Editing an antibody Fv against arsenate reductase

The target is arsenate reductase from Lactobacillaceae: MINLYVAPSSASSRKARAWLEDHHIPFKERNIKSNPLNADEVKQILRLTENGSEDIISTRSNVFKKLHINLDDLAVSQLVNLVVKYPDLIKRPIIFDDKRLEVGYNEEEIRRFLPREVRVAELRDLESQLSS

The starting Fv, numbered sequentially along each chain, is: VH: QVQLQQSDAELVKPGASVKISCKASGYTFTDSLMHWVKQKPEQGLEWIGYILPKSGFTKYNEKFKGKATLTADKSSSTAYMQLNSLTSEDSAVYFCKMSPPYYWGQGTTLTVSS VL: DIVMTQSQKFMSTSLGNRVSVTCKASQNVGNSVAWFQQKPGQSPKTLIYSASSRHSGVPDRFTGSGSGTDFTLTINNVQSEDLAEYFCQQLYNPPYTFGGGTKLEIK

Folding the sequences together gives this model.
Amino acid sequence: MINLYVAPSSASSRKARAWLEDHHIPFKERNIKSNPLNADEVKQILRLTENGSEDIISTRSNVFKKLHINLDDLAVSQLVNLVVKYPDLIKRPIIFDDKRLEVGYNEEEIRRFLPREVRVAELRDLESQLSS
Amino acid sequence: QVQLQQSDAELVKPGASVKISCKASGYTFTDSLMHWVKQKPEQGLEWIGYILPKSGFTKYNEKFKGKATLTADKSSSTAYMQLNSLTSEDSAVYFCKMSPPYYWGQGTTLTVSS
Amino acid sequence: DIVMTQSQKFMSTSLGNRVSVTCKASQNVGNSVAWFQQKPGQSPKTLIYSASSRHSGVPDRFTGSGSGTDFTLTINNVQSEDLAEYFCQQLYNPPYTFGGGTKLEIK
């Protein structure tokens, strides 16, 4: 099951939703401002990151700037507690399943959520075009 | 509601060709694959191939190369399978199937009889 | 070619029971397995895709599990309408082969 964490006012969240709908990919949507993540849910996302907190924390957000924190100095438990307290610390949208994570909307990266047979067919089609 | 509507049953003579259609409705056919599947009671289900309707790119099961030709018409949301040089071994029910969403057509029965 | 083996050709059960239909791939296919239900005279209906994702409109008593080579379709609380044949298919690499089928009887 694909999960989509959104901010309702976010243009990139709307683009991610539209893309999933246009490609007939079932997903569960969650507004994480009105329905904040708990600690276990934050840990679940962190486990999917390649580079840890820097993948999901919005250092441009007002809440981040006001907190005056250095992400490199935080224990994992401290980071999780901050995200639970301050949902606006998290980048949106977040698109994930049990294996894959996409942070933000990128029209090429989001295609990782297409079924494998479609992704393989698109690759073979591209290869056939390049060999001509 | 997504529906795949296939053309009517065919009764044809050996050596002839037939073209089976599969029209998608309630959905546009970009970025999906349209598969074709053969079913005989004693041989089960066999995958024939797919077409990617966006570009016309096809992939065939080696067993069906030269037998089947897959095409698609984006403007009518219709996929086609042509079967050539028909023999009694080609008598079967043929299905179209999308990927995704994973809906099946109702099937087209082909009978090849002298 | 990847061979999909459904070792049980026939299964019999009673209403309300739990049954498991198994499918074994001849090589690792990741989670690229779908399950279909076919009733006599009808086209197949997709139950599960990507090993465990339930297709639209499918009751939650149908669950899919497994990855790699061993896959299971589980039907909880079997209903009379579940009388059908069940097929697996791998969607990992062409040719996209099917299992031989398992016919479920309801006593």

Every structure and outcome here is a computed prediction, and none has been confirmed by experiment.

How does heavy-chain Y50L + F57W + light-chain S32Y compare with the starting design, the first incumbent? Y50 rests on target A121, F57 lies against target R124 and D125, and S32 grazes target R116. The candidate probably matches the incumbent, which stays. L50 loses contact, W57 covers target A121 as well as R124 and D125, and Y32 settles against target R116. The larger rings may make up for the lost tyrosine.

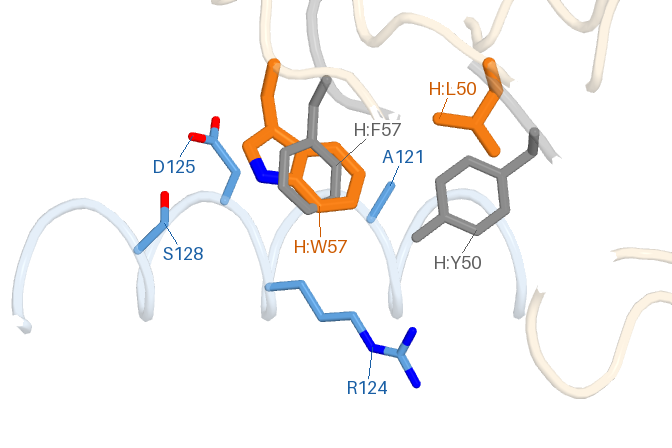
Heavy-chain F57W and Y50L near target A121, R124, D125 and S128, with old side chains gray, new ones orange and target residues blue. Each close-up shows one of several predicted models, with close polar atoms joined by dashes; the discussion ignores those that don't recur across predictions.

What happens to binding with heavy-chain L33F + light-chain Y96V? L33 sits against target E117, V118 and A121, and Y96 also touches E117. Predicted binding decreases sharply. The complex cannot be modelled with confidence, so the new contacts are unknown. Phenylalanine may fit poorly against the target helix, or valine may leave a gap beside it.

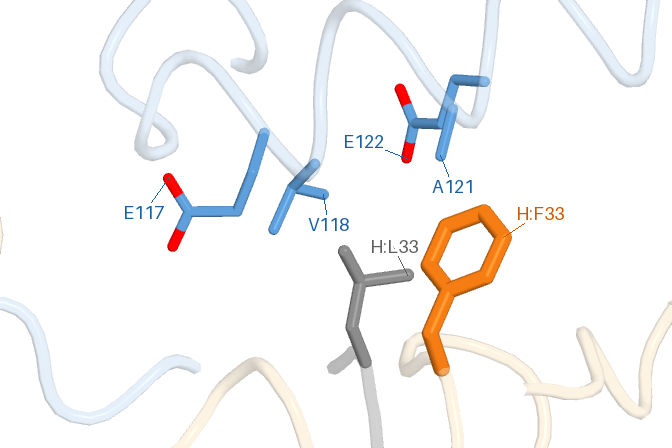
Heavy-chain L33F beside target E117, V118, A121 and E122.

Does heavy-chain S99D + light-chain Y96F hurt binding? Both original residues lean on target E117, and S99 hydrogen-bonds to it. No, the pair is predicted to help, and this candidate becomes the incumbent. F96 keeps its contact, and heavy-chain V2 now reaches target H24. D99 stays against target E117 but trades the hydrogen bond for a close pairing of negative charges. That is normally unfavorable, so the contacts do not readily explain the gain.

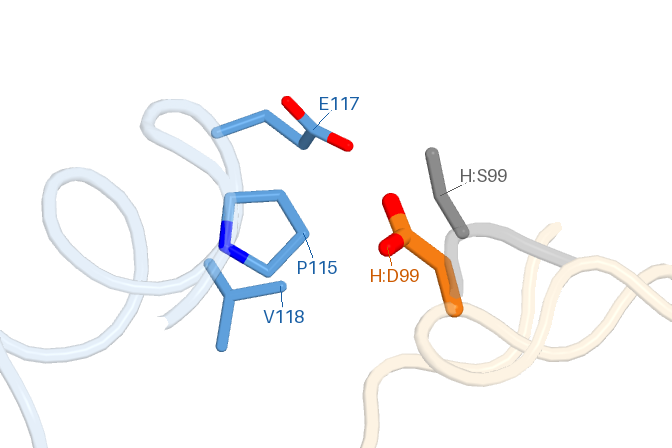
Heavy-chain S99D with target P115, E117 and V118.

In which direction does heavy-chain D99L + P100D + P101H push binding? These CDR-H3 residues touch target E117, P115 and H24, respectively. The prediction moves steeply downward. L99 hardly reaches E117, D100 stays on P115, and H101 has no stable partner. The antibody also shifts, losing contacts as far away as target D125 and S128. Replacing both prolines and their neighbor may reshape a loop that positions the rest of the interface.

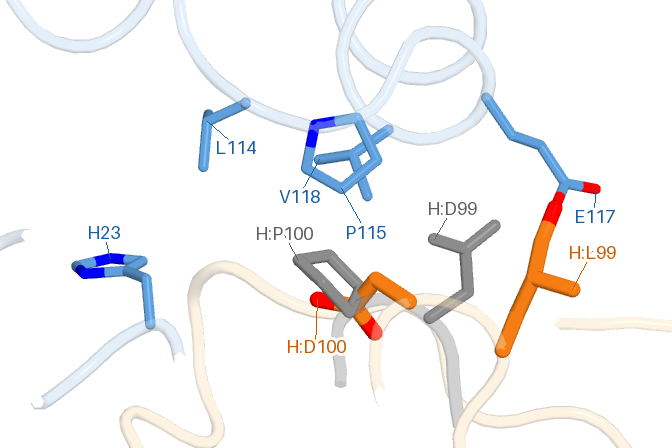
Heavy-chain P100D and D99L among target H23, P115, E117 and V118.

Is there any binding benefit from heavy-chain L33Y + Y102F + light-chain L91G? L33 touches target E117, V118 and A121, while Y102 rests on target P115 and hydrogen-bonds to E117, which L91 also contacts. None: the set is a severe predicted liability, with no reliable bound arrangement. The edits add bulk, delete a hydroxyl and remove a side chain around the same glutamate, plausibly dismantling its pocket.

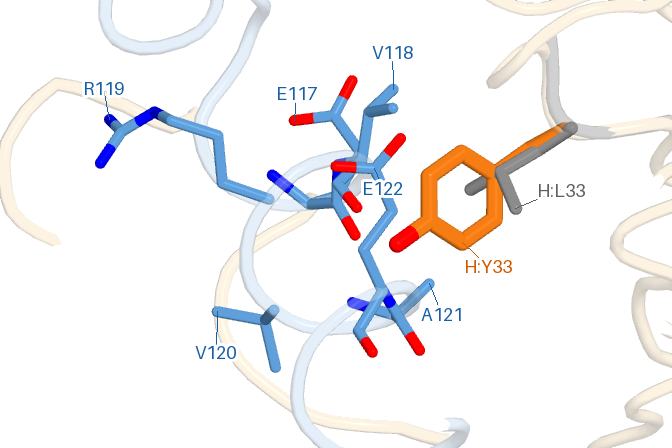
Heavy-chain L33Y, laid onto the incumbent's pose, with target E117 through E122.

How does heavy-chain L52H + P100W compare with the incumbent? L52 lies on target E122 and D125, and P100 on target P115. The candidate probably underperforms by a wide margin, and its placement is too uncertain to read contacts from. Tryptophan may be too large for the proline's space, though the histidine could also contribute.

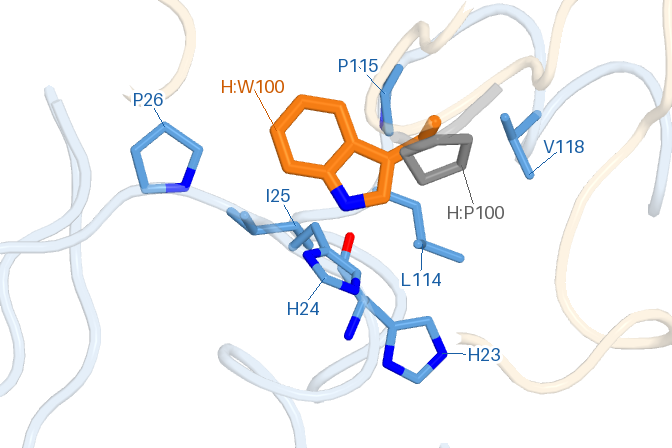
Heavy-chain P100W, overlaid on the incumbent's pose, near target H23, H24, P115 and V118.

What happens to binding with heavy-chain L52M + P101G + light-chain G30D? L52 touches target E122 and D125, P101 touches target H24, and G30 has no stable contact. Predicted binding increases, and all three edits carry forward. M52 adds target A121, G101 only brushes target H23 and H24, and D30 remains unengaged. Heavy-chain D99 and P100 pick up target V118 and H23, respectively, although some packing on E117 and P115 is lost. Flexible methionine may follow the helix better, while glycine may let CDR-H3 settle differently.

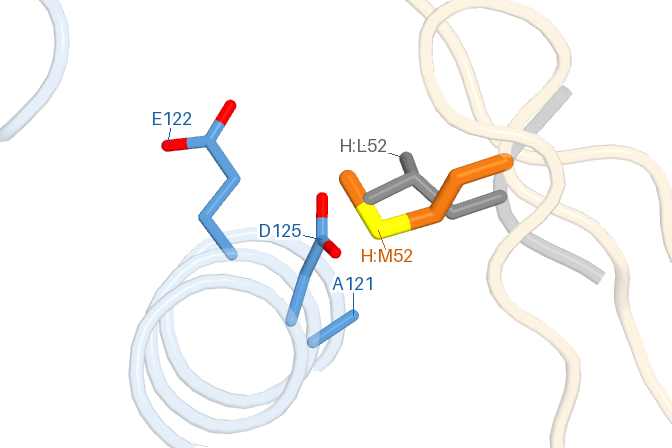
Heavy-chain L52M against target A121, E122 and D125.

Does heavy-chain Y50H + F57I + light-chain L91E hurt binding? Y50 contacts target A121, F57 spans target R124, D125 and S128, and L91 leans on target E117. Yes, predicted binding suffers badly, and no trustworthy pose emerges. The new glutamate could repel target E117, and the smaller CDR-H2 side chains could cover less of the helix, but these effects cannot be separated.

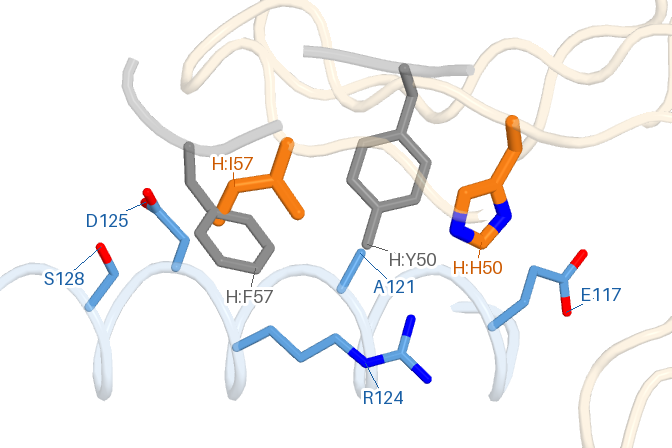
Heavy-chain F57I and Y50H with target E117, A121, R124, D125 and S128.

In which direction does heavy-chain S32Y + Y102K push binding? S32 has no lasting contact, and Y102 hydrogen-bonds to target E117. Downward, according to the prediction. Y32 packs against target H23 and hydrogen-bonds to the backbone of target D22, while K102 forms a salt bridge with E117. Heavy-chain D31, however, loses its hydrogen bond to H23. The new polar contacts may not repay the cost of shedding water and disturbing their neighbors.

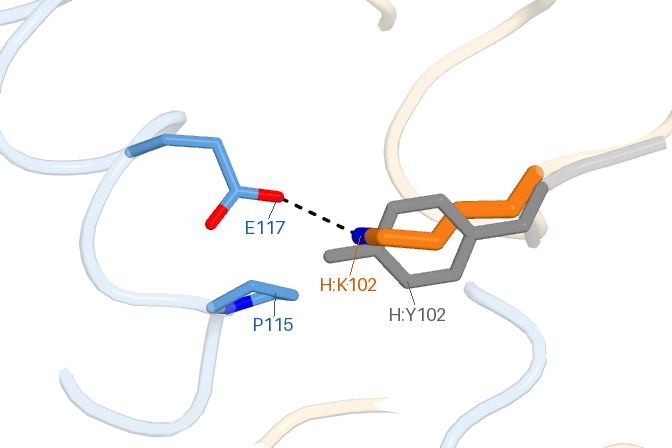
Heavy-chain Y102K beside target P115 and E117.

Is there any benefit from heavy-chain S32Y + light-chain N31D? Neither original residue holds a contact with the target. None, as the pair is a predicted liability. Y32 again engages target D22 and H23, and heavy-chain D31 again loses its hydrogen bond. The new light-chain aspartate finds no partner. The repeated pattern suggests that tyrosine is an awkward fit here, although it is never tested alone.

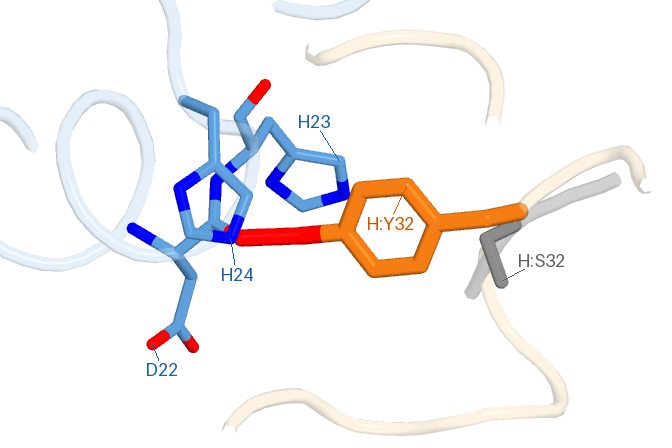
Heavy-chain S32Y near target D22, H23 and H24.

How does heavy-chain D99H + Y103L + light-chain Y92N measure up? D99 touches target E117 and V118, Y103 touches target H24, and Y92 holds target R116 through packing and a backbone hydrogen bond. The candidate probably underperforms the incumbent. H99 replaces the like-charge pairing with a hydrogen bond to E117, and N92 adds one to R116. Yet N92 no longer packs against the arginine, and L103 lets go of H24. The lost aromatic packing may outweigh the new bonds.

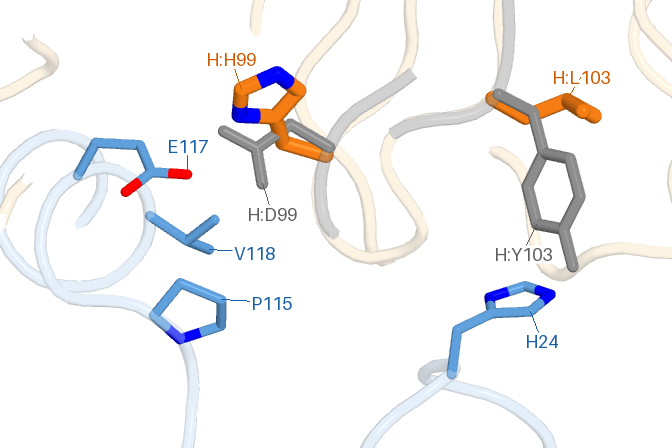
Heavy-chain D99H and Y103L with target H24, P115, E117 and V118.

What happens with heavy-chain L33I + F57D + light-chain Y92E? L33 currently touches target V118 and A121, F57 covers target R124, D125 and S128, and Y92 holds target R116. Predicted binding decreases. I33 keeps the leucine's contacts, while D57 and E92 form salt bridges with R124 and R116, respectively. But D57 gives up the ring's packing and sits near the negative charge of target D125, which may cost more than the bridges return.

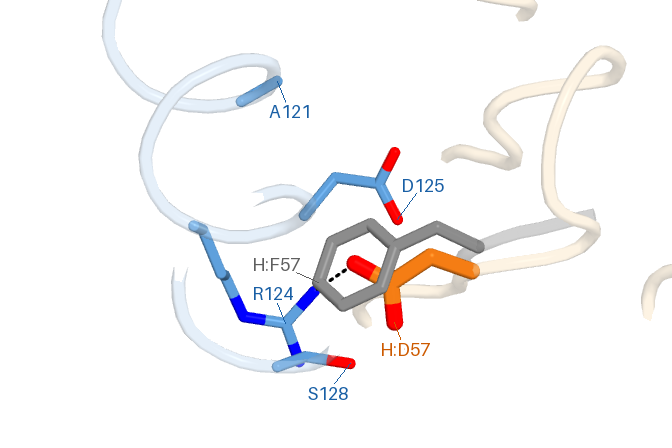
Heavy-chain F57D near target A121, R124, D125 and S128.

Does heavy-chain F57W + G101K + Y103H hurt binding? F57 lies across target R124, D125 and S128, G101 skims target H23 and H24, and Y103 rests on H24. Yes, modelled binding suffers greatly. K101 reaches across target D22 to H24 and forms a salt bridge with D22, but H103 disengages, W57 loses S128, and heavy-chain D31 and D99 each lose a contact. Since F57W appeared in a neutral candidate earlier, the CDR-H3 edits are the likelier cause, perhaps through crowding and lost tyrosine packing.

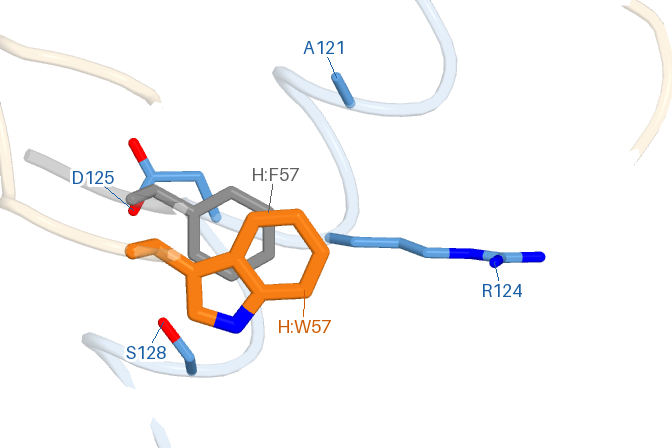
Heavy-chain F57W alongside target A121, R124, D125 and S128.

In which direction does heavy-chain D31F + light-chain H55L + N93D push binding? D31 hydrogen-bonds to target H23, H55 has no stable contact, and N93 grazes target R116. Predicted binding goes upward, making this the new incumbent. F31 lies against target D22 and H23, L55 brushes target P26, and D93 has no partner. Heavy-chain L33, P100 and Y102 gain packing on target E117, V118 and P115, respectively, while heavy-chain D99 loses its own. An uncharged residue may suit the spot beside acidic D22, though the three edits share the credit.

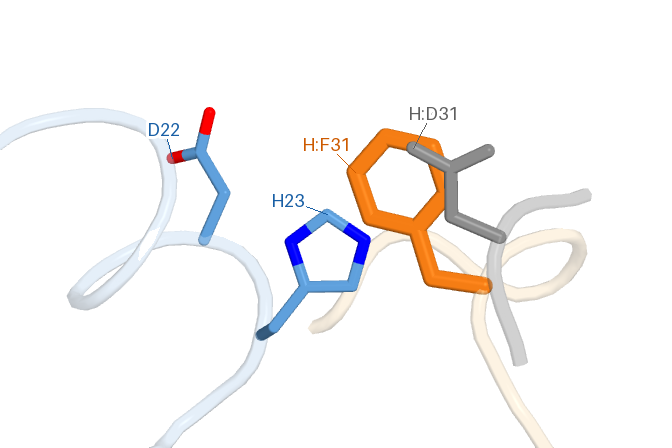
Heavy-chain D31F beside target D22 and H23.

Is there any benefit from heavy-chain F31L + light-chain L55I + Y92F? F31 covers target D22 and H23, L55 just reaches target P26, and Y92 holds target R116. The prediction shows neither benefit nor harm, so the incumbent stays. Each replacement preserves those contacts, including the backbone hydrogen bond to R116. This suggests that heavy-chain position 31 need not be aromatic and that light-chain position 92 can spare its hydroxyl.

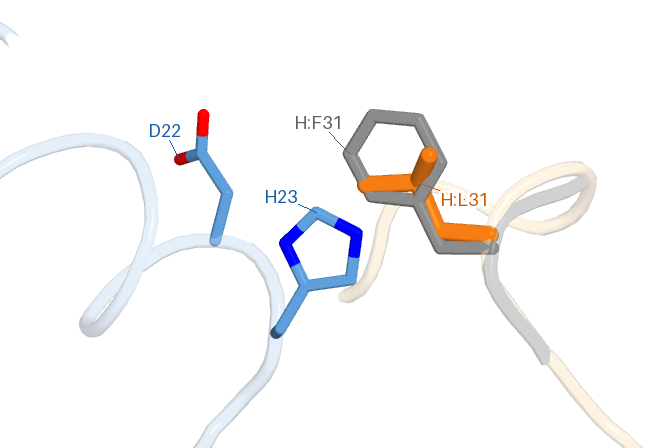
Heavy-chain F31L with target D22 and H23.

How does heavy-chain Y27H + light-chain S32D compare with the incumbent? Y27 rests on target H24, and S32 lightly touches target R116. The candidate probably falls short. D32 gains a salt bridge with R116, but H27 loses contact, heavy-chain F31 leaves target D22 and H23, and heavy-chain Y103 loses a hydrogen bond to H24. Y27 may help hold this whole edge of the interface in place.

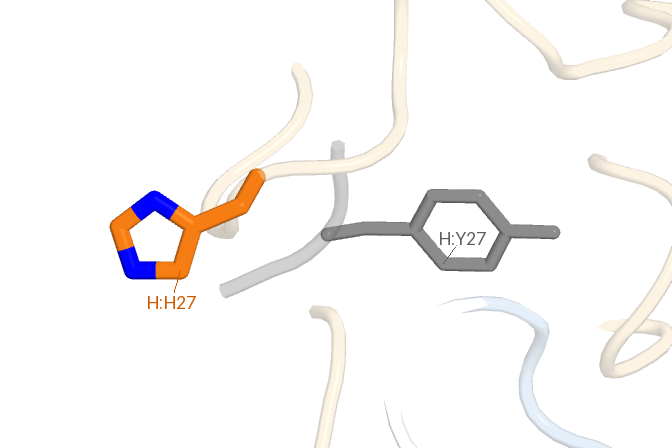
Heavy-chain Y27H, with the old binder laid onto the new pose and no target residue near enough to draw.

What happens to binding with heavy-chain F31P + L33F + light-chain R54Y? F31 touches target D22 and H23, L33 touches target E117, V118 and A121, and R54 skims target P26. Predicted binding drops steeply. P31 scarcely reaches D22, F33 loses E117, and CDR-H3 gives up contacts with target H24, P115 and E117. Y54 finds target M1, and light-chain D93 forms a salt bridge with target R124, apparently too little to compensate. A rigid proline and a bulky ring may together unseat CDR-H1.

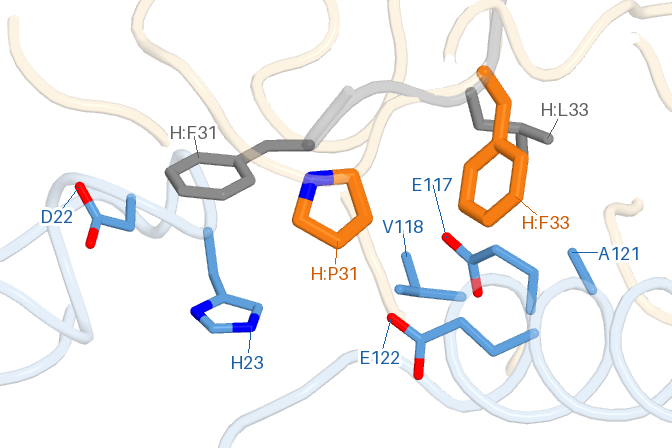
Heavy-chain L33F and F31P among target D22, H23, E117, V118 and A121.

The best design carries heavy-chain D31F + L52M + S99D + P101G and light-chain G30D + H55L + N93D + Y96F. Its interface is confidently modelled, and it is predicted to bind far better than the start.

Its sequence is: VH: QVQLQQSDAELVKPGASVKISCKASGYTFTFSLMHWVKQKPEQGLEWIGYIMPKSGFTKYNEKFKGKATLTADKSSSTAYMQLNSLTSEDSAVYFCKMDPGYYWGQGTTLTVSS VL: DIVMTQSQKFMSTSLGNRVSVTCKASQNVDNSVAWFQQKPGQSPKTLIYSASSRLSGVPDRFTGSGSGTDFTLTINNVQSEDLAEYFCQQLYDPPFTFGGGTKLEIK

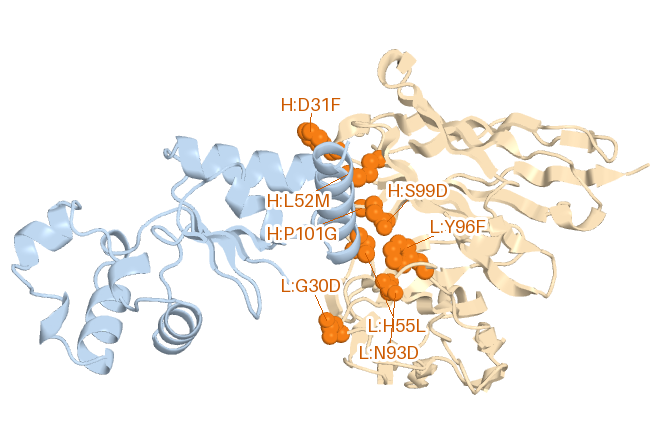
The whole final complex, with the target pale blue, the binder pale orange and side chains that differ from the start as orange spheres.

The predictions favor nonpolar and aromatic packing on this target, despite its many charges. Along the target helix from R116 to S128, that means leucine at heavy-chain 33, flexible methionine at 52 and rings at 50 and 57, with heavy-chain S55 hydrogen-bonding to target D125. Target E117 is held by heavy-chain Y102 and light-chain L91 and F96, while target R116 accepts tyrosine or phenylalanine at light-chain 92. Around target D22 to H24, the favored heavy-chain residues are tyrosines at 27 and 103, phenylalanine or leucine at 31, and a compact proline and glycine at 100 and 101. Heavy-chain D99 belongs to the best design, but its role is unexplained.

The predictions disfavor candidates with a ring at heavy-chain 32 or 33, a replacement for heavy-chain P100 or light-chain L91, or a large side chain at heavy-chain 101. Because the edits come in groups, these preferences are inferences. The most consistent warning is against giving up aromatic contacts for new salt bridges or hydrogen bonds, a trade that repeatedly comes with weaker predicted binding.